# Fitting a helical minibinder to the head-to-tail stopper

This site on the head-to-tail stopper poses a mixed chemical problem. Aromatic rings, prolines and methionines offer nonpolar surface, but they lie among backbone groups and an aspartate that generally need hydrogen-bond partners when water is displaced.

Target sequence: MTFPAPHVVGHHVFTGVGEDELGNDVETWAEPVDVNVIAWYASMLESLAGHTSRVESDIDLLIPPDSAISIHDKIILPGFEKPFRVMAIEDCCHGFHQWQPGNVAKLKQVTG

Starting minibinder, 84 residues: SEREKIKKALRILSKAVEKGGGQFSEDKFIEFVRESMKTKEEGLIFVEMLREFYKNMKRYMSKKARKELEEVIDELERYYNALQ

Co-folded model of the target and the binder:
């Protein structure tokens, strides 16, 4: 049983490290594909309750538990000109292993 | 009723999410809650998620909306705690 995922975003899967034409190591991503997500909203400005997620993020993206979205992937959100990088995936629910409605992808907007 | 409290909570959150530039479907979540909230445990997990949404979205809410949502969430928690 999972939260509804009615919203479509762009998903660039991280493919690892390749080389540019000069032989330099560069990170690479696949071409974007459409995926469905549950919701997104601005991340909390402060660390949660004195526990630190040391992960800085601009947007929390709520994704289905079976989503292929993973750390280092890029996400294109409607309404934003620049893509986001997935900095972390966090479990949105504690302790009840038989019921997993979704996860939170912590997104940081790519600058520059 | 519990149904009306859920609708009220989701409406407040949806407005706050929209103000913050996010995306959240009130109607789809109402459907989900009706279909999936059959046990006390499922209801209490949903209440926890409402509290997390509130923490993230409270800066986009008026003081009145914050109080109203807090009261509704507390009422829902009491409701689900009273189920078998």
């Amino acid at each position: 049983m999972t939260f509804p995922a009615p919203h479509v975003v762009g998903h660039h899967v991280f493919t690892g490290v390749g080389e540019d034409e000069l032989g330099n190591d560069v990170e690479t991503w696949a071409e974007p594909v459409d995926v469905n997500v549950i919701a997104w909203y601005a991340s909390m400005l402060e660390s949660l309750a004195g526990h630190t997620s040391r992960v800085e993020s601009d947007i929390d993206l709520l994704i289905p538990p079976d989503s292929a979205i993973s750390i280092h992937d890029k996400i294109i959100l409607p309404g934003f000109e620049k893509p986001f990088r997935v900095m972390a995936i966090e479990d949105c629910c504690h302790g009840f292993h038989q019921w997993q409605p979704g996860n939170v992808a912590k997104l940081k907007q790519v600058t520059g | 009723s519990e149904r009306e409290k859920i609708k009220k909570a989701l409406r407040i959150l949806s407005k706050a999410v929209e103000k913050g530039g996010g995306q959240f479907s009130e109607d789809k979540f109402i459907e989900f809650v009706r279909e999936s909230m059959k046990t006390k445990e499922e209801g209490l997990i949903f209440v926890e998620m409402l509290r997390e949404f509130y923490k993230n979205m409270k800066r986009y809410m008026s003081k009145k909306a914050r109080k109203e949502l807090e009261e509704v969430i507390d009422e829902l928690e009491r409701y689900y705690n009273a189920l078998q």

All binding effects here are estimated from modeled structures, and none has been tested experimentally. Each trial makes one replacement in the template, meaning the best design so far.

## Helices 2 and 3

Trial 1 looks at F32→L in helix 2, and the predicted call is sharply reduced binding. The binder's F32 lies against M1, F3 and P4 at the target's N-terminus. With leucine, the complex cannot be modeled reliably, which suggests that this patch needs the broad face of a ring. The template keeps F32.

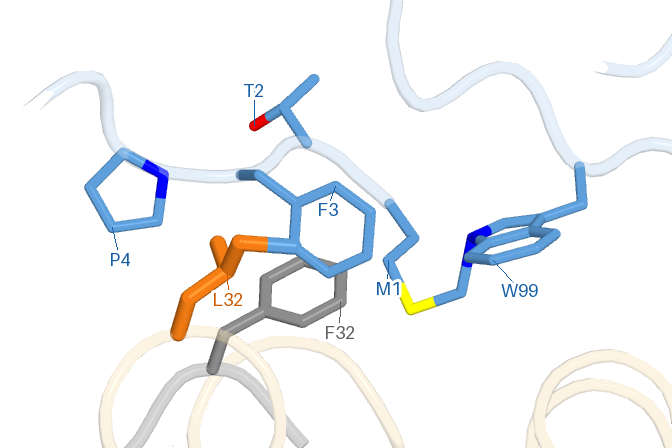
F32→L, with the old side chain in gray, the new one in orange, and target M1, T2, F3, P4 and W99 in blue. Dashes in these pictures mark polar contacts in a single prediction; the discussion ignores those that don't recur across predictions.

A quick pass on M57→L in helix 3, trial 2: it seems to help predicted binding. Either side chain rests on the target's Y41, and leucine may fill that space with less flexibility to lose. The gain comes even though binder N56 gives up its hydrogen bond to the backbone of target M44. L57 goes into the template.

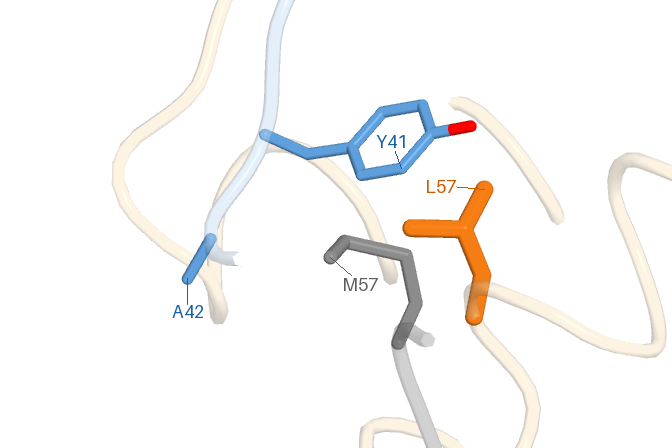
M57→L beside target Y41 and A42.

## Helix 1 beside target A42

Per the model, G20→L in trial 3 probably impairs recognition of the target severely. This helix 1 glycine only grazes target A42, and the leucine variant finds no dependable binding position. A branched side chain may be too bulky this close to the target's strand.

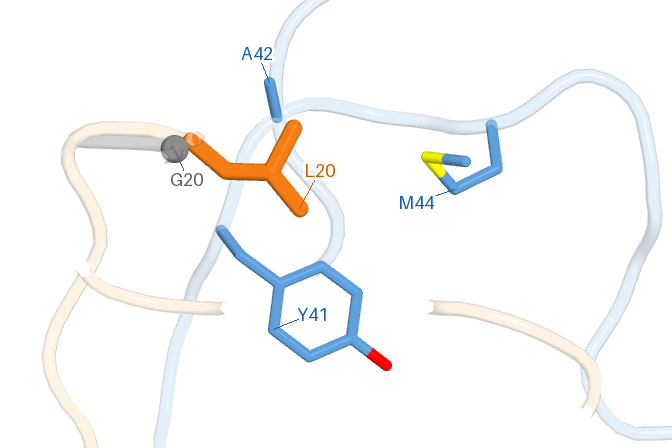
G20→L with target Y41, A42 and M44.

Judged against the template, the G20→F variant of trial 4 has a looser predicted hold. The ring makes no consistent contact in place of glycine's light touch on target A42, and binder F24 comes off target A39. The added bulk apparently disturbs nearby packing without supplying any, so glycine stays in the template.

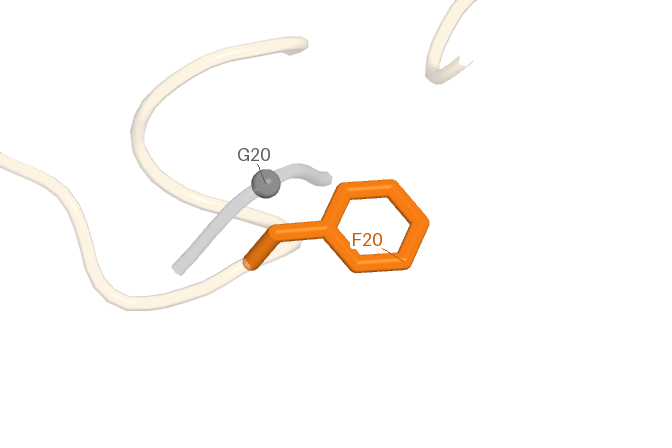
G20→F, with no target residue near enough to be drawn.

## Helix 3 and the loop that follows it

Trial 5 looks at R59→Y, and the predicted call is essentially unchanged binding. In the binder loop after helix 3, arginine hydrogen-bonds to the backbone of target S43, whereas tyrosine leans on target M44. This looks like an even trade of a polar contact for a nonpolar one, and R59 is retained.

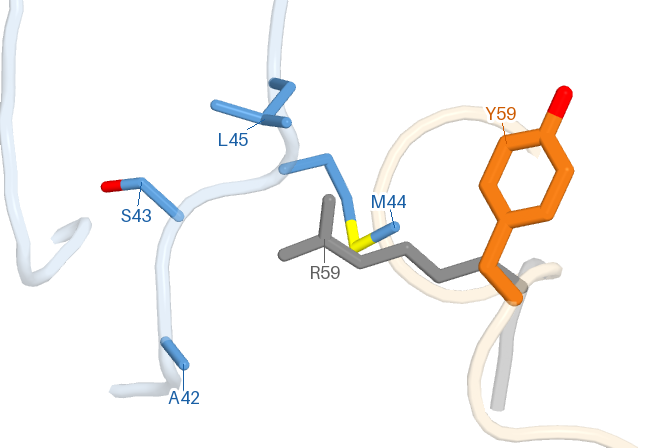
R59→Y alongside target A42, S43, M44 and L45.

E52→N, trial 6, seems binding-neutral in the model. The helix 3 glutamate hardly reaches target C92, while asparagine forms a hydrogen bond to its backbone. However, binder F24 loses contact with target A39, and a new hydrogen bond may do little more than replace one to water. The template is unchanged.

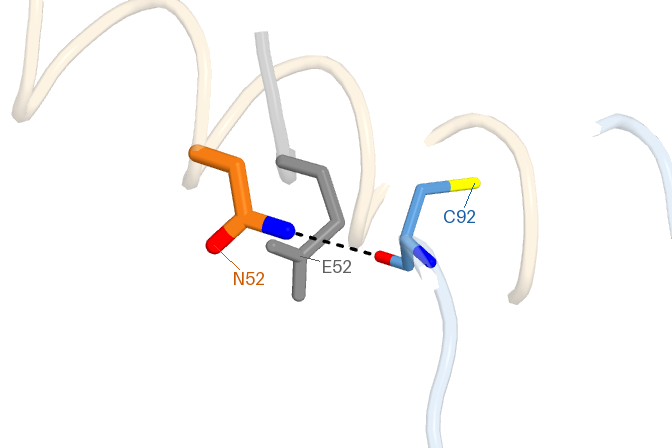
E52→N next to target C92.

## Along the target strand at W40 and A42

According to the model, Q23→L in trial 7 probably impairs recognition. The binder's Q23, in the loop after helix 1, sits against target H7 and W40 and shares a backbone-to-backbone hydrogen bond with W40. Leucine preserves all of this, so the contacts do not explain the decline.

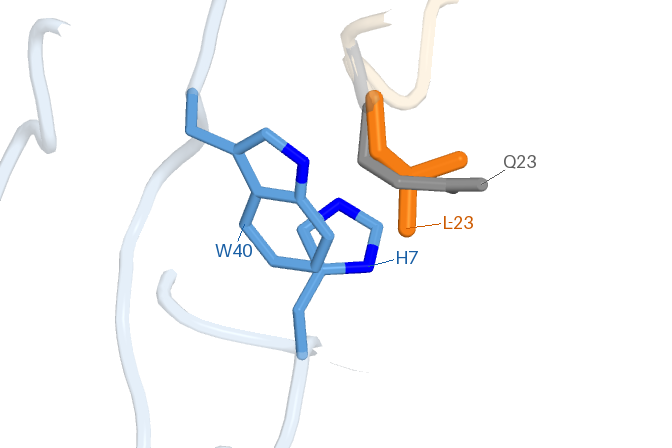
Q23→L with target H7 and W40.

Against the template, Q23→F in trial 8 gives a far looser predicted hold. No trustworthy bound arrangement emerges to compare with glutamine's contacts at target H7 and W40. Since both nonpolar replacements do worse, this spot may prefer a slender side chain with a polar tip. Q23 stays.

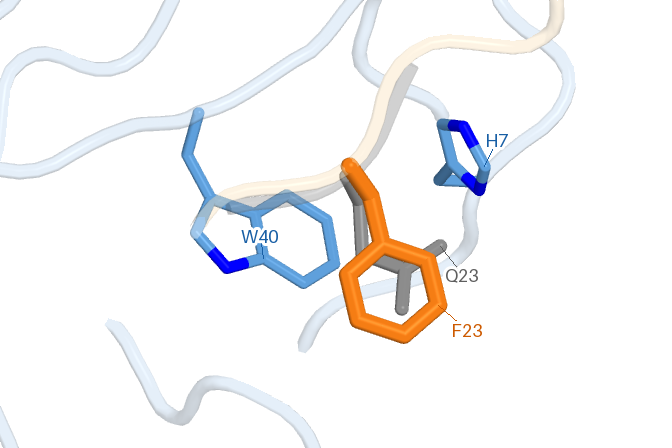
Q23→F with target H7 and W40.

Trial 9 looks at G20→S, and the predicted call is greatly enhanced binding. Where glycine only brushes target A42, serine nestles against it and hydrogen-bonds to its backbone. Binder M37 also picks up contact with target M1. Taken with the leucine and phenylalanine results, this suggests room for a small side chain that can satisfy a backbone group. S20 joins L57 in the template.

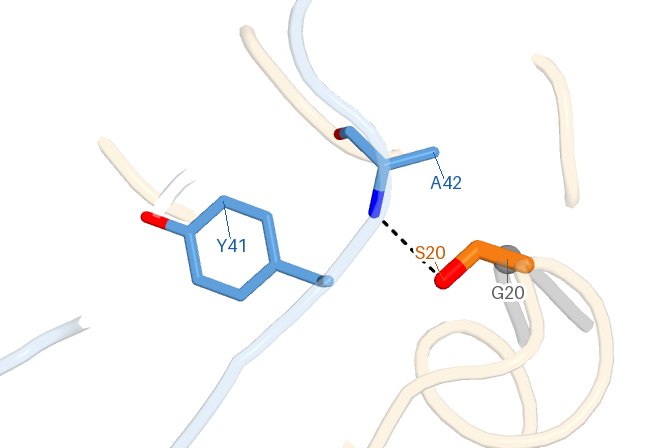
G20→S beside target Y41 and A42.

## The patch around target M1 and W99

A quick pass on E42→R in helix 3, trial 10: it seems to hurt predicted binding badly. Glutamate touches target M1 and W99, but arginine keeps only W99. Binder S20 loses both its hydrogen bond and its packing at target A42, and binder M37 leaves target M1.

The binder's I45 and F53 gain contacts with target F96 and M44, respectively, while its E52 ends up near the like charge of target E46. Such scattered changes suggest that the whole binder shifts, so the charge reversal may act indirectly. The template keeps E42.

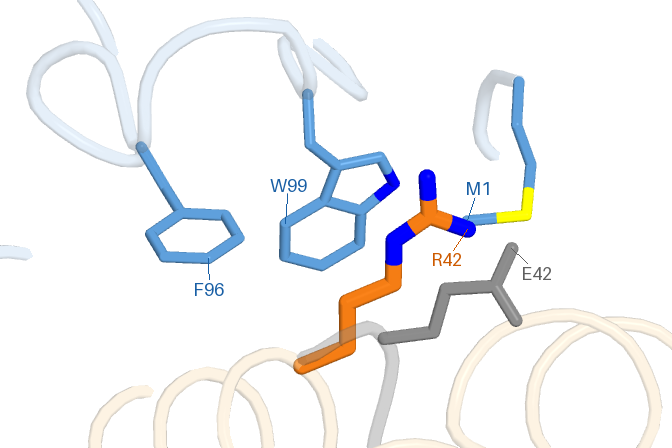
E42→R among target M1, F96 and W99.

Per the model, S36→W in trial 11 probably leaves recognition about where it is. This binder loop position touches target M1 with either side chain, and binder I45 adds a contact with target H97. There seems to be room for an indole but little reward for it, so serine remains.

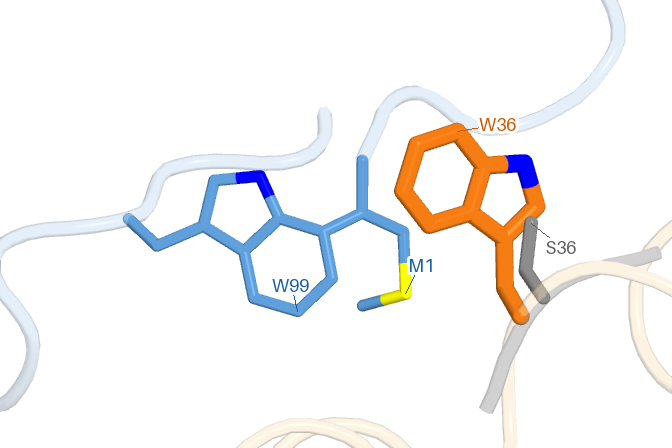
S36→W near target M1 and W99.

Compared with the template, the I45→E variant of trial 12 is predicted to hold the target more loosely. Isoleucine in helix 3 lies against target W99, while glutamate meets target F96 instead. A carboxylate is costly to strip of water, which plausibly makes it a poor match for this aromatic loop. I45 is kept.

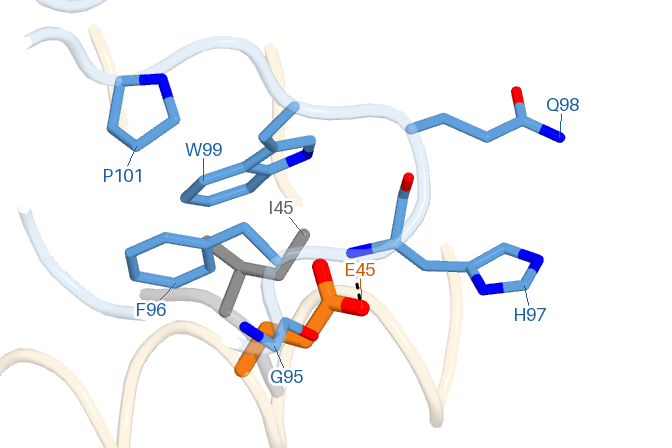
I45→E by the target loop containing G95, F96, H97, W99 and P101.

## The target surface from Y41 to L45

Trial 13 looks at L57→F, and the predicted call is much weaker binding. Leucine sits on target Y41, but with phenylalanine the binder has no convincing placement. Pairing aromatic rings takes space and a suitable angle. With leucine ahead of both methionine and phenylalanine, a compact aliphatic shape seems to fit best, and L57 stays.

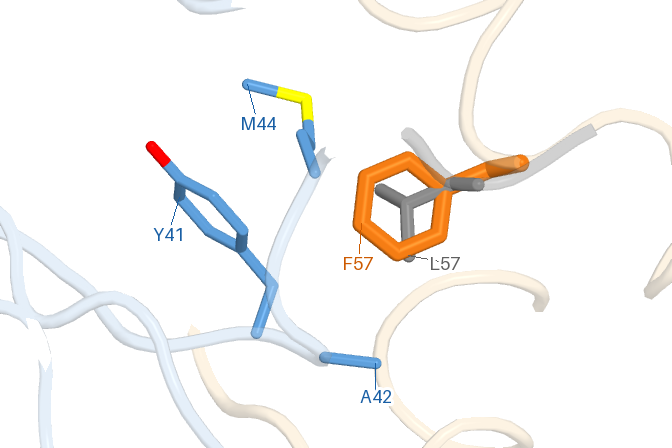
L57→F with target Y41, A42 and M44.

R59→K, trial 14, seems to hurt binding in the model. In the current template, arginine hydrogen-bonds to the backbone of target S43 and lies along target L45. Lysine makes no lasting contact, and binder K55 loses touch with target M44. Positive charge alone appears insufficient: the earlier tyrosine has none, yet makes a contact and breaks even. The template keeps R59.

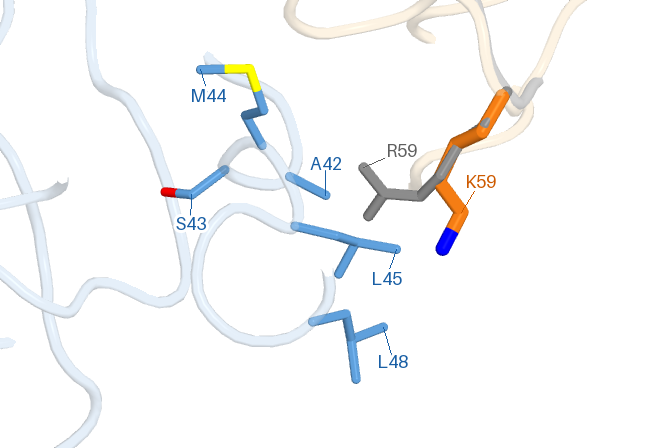
R59→K near target S43, M44 and L45.

## Helix 2 and the loop leading into it

The model indicates that F29→L in trial 15 probably impairs recognition heavily. From helix 2, phenylalanine spans target F3, P4 and I38, bridging the N-terminal segment and a strand. Leucine reaches only F3. Binder K28 also loses target P4, and binder M37 loses target M1, so the ring may help seat its neighbors. F29 is retained.

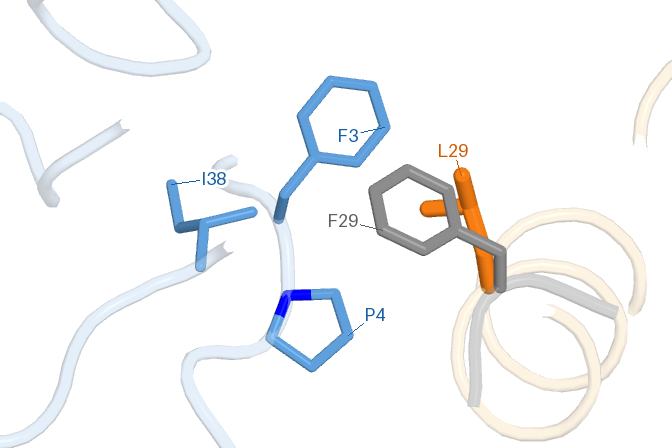
F29→L facing target F3, P4 and I38.

Judged against the template, F24→M in trial 16 leaves a much looser predicted hold. The binder's loop phenylalanine covers target A39, whereas the methionine variant cannot be placed with any certainty. A rigid ring may brace the loop that pairs with the target's strand, though there are no reliable new contacts to check that against. F24 stays.

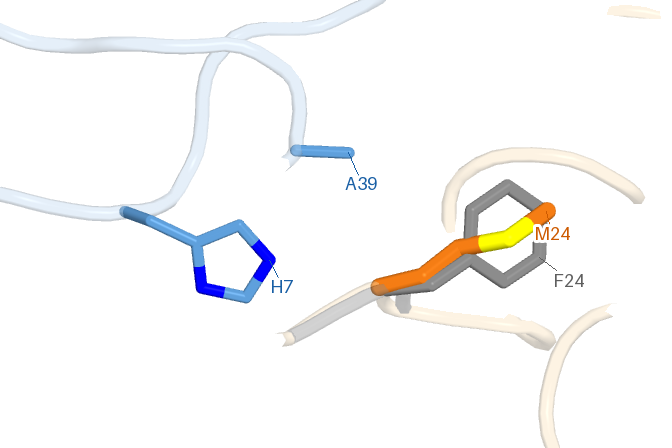
F24→M beside target H7 and A39.

## Helix 3 over target Y41 and D60

Trial 17 looks at N56→D, and the predicted call is reduced binding. Aspartate keeps asparagine's packing against target Y41 and even adds a hydrogen bond to it, but it brings a negative charge close to target D60. Binder K55 also loses target M44. Repulsion plausibly outweighs the new bond, and the template keeps the neutral amide.

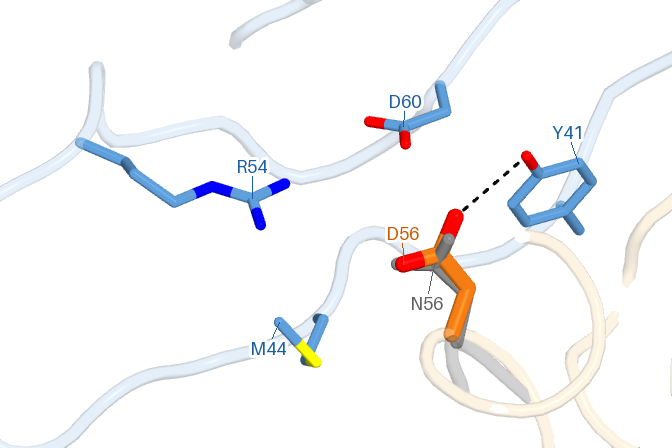
N56→D with target Y41, M44, R54 and D60.

A quick pass on F53→M, trial 18: it seems to help predicted binding. Phenylalanine touches target Y41 and L62, and methionine keeps only Y41. Elsewhere, though, binder N56 gains hydrogen bonds to target D60 and the backbone of target A42, while binder E48 meets target C93. The slimmer, more flexible side chain may let helix 3 settle into a better position. M53 enters the template.

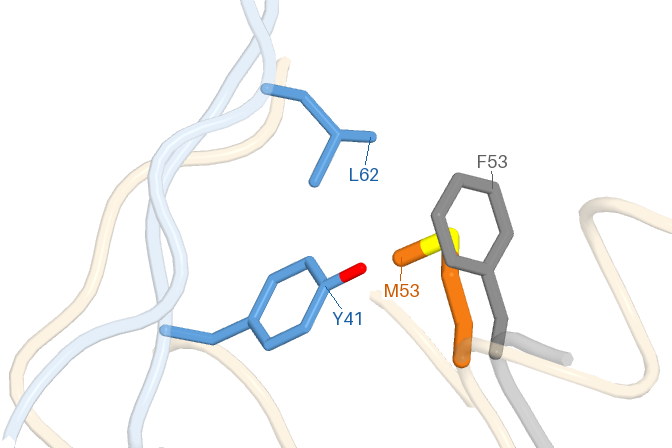
F53→M next to target Y41 and L62.

## The interface as a whole

The best design combines G20→S, F53→M and M57→L. Its predicted binding is far better than that of the start, and its interface is modeled with confidence.

Final sequence: SEREKIKKALRILSKAVEKSGGQFSEDKFIEFVRESMKTKEEGLIFVEMLREMYKNLKRYMSKKARKELEEVIDELERYYNALQ

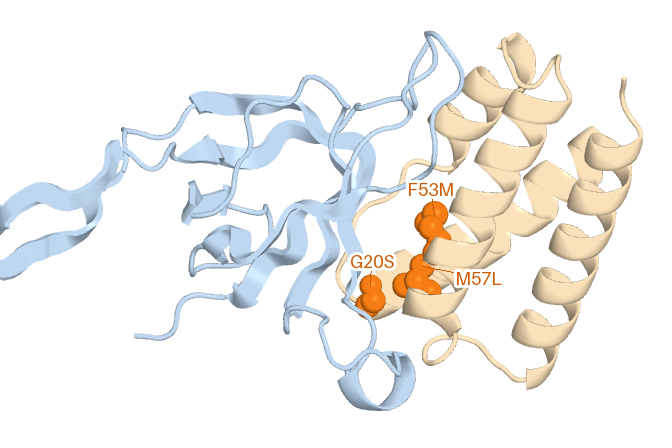
The final complex, with the target in pale blue, the binder in pale orange, and the side chains changed by G20→S, F53→M and M57→L as orange spheres.

The predictions favor aromatic rings at binder positions 24, 29 and 32, which together cover the target's N-terminal segment, I38 and A39. Around target Y41 they favor nonaromatic hydrophobic side chains, with methionine at binder position 53 and leucine at 57. Against the target's W99 loop, nonpolar isoleucine at binder position 45 is preferred to an acid.

The favored polar groups have specific partners. On the binder, a small S20 bonds to the backbone of target A42, a neutral N56 bonds to that backbone and to target D60, and a long R59 reaches the backbone of target S43. Binder Q23 pairs its own backbone with target W40 and does better than either nonpolar alternative.

For predicted binding, the things to avoid on the binder are bulk at 20, an aromatic ring at 23 or 57, loss of the rings at 24, 29 or 32, negative charge at 45 or 56, arginine at 42 and lysine at 59. Tryptophan at 36, asparagine at 52 and tyrosine at 59 are tolerated without clear benefit. Overall, the predictions favor side chains that fit the available space and let their neighbors stay in contact with the target.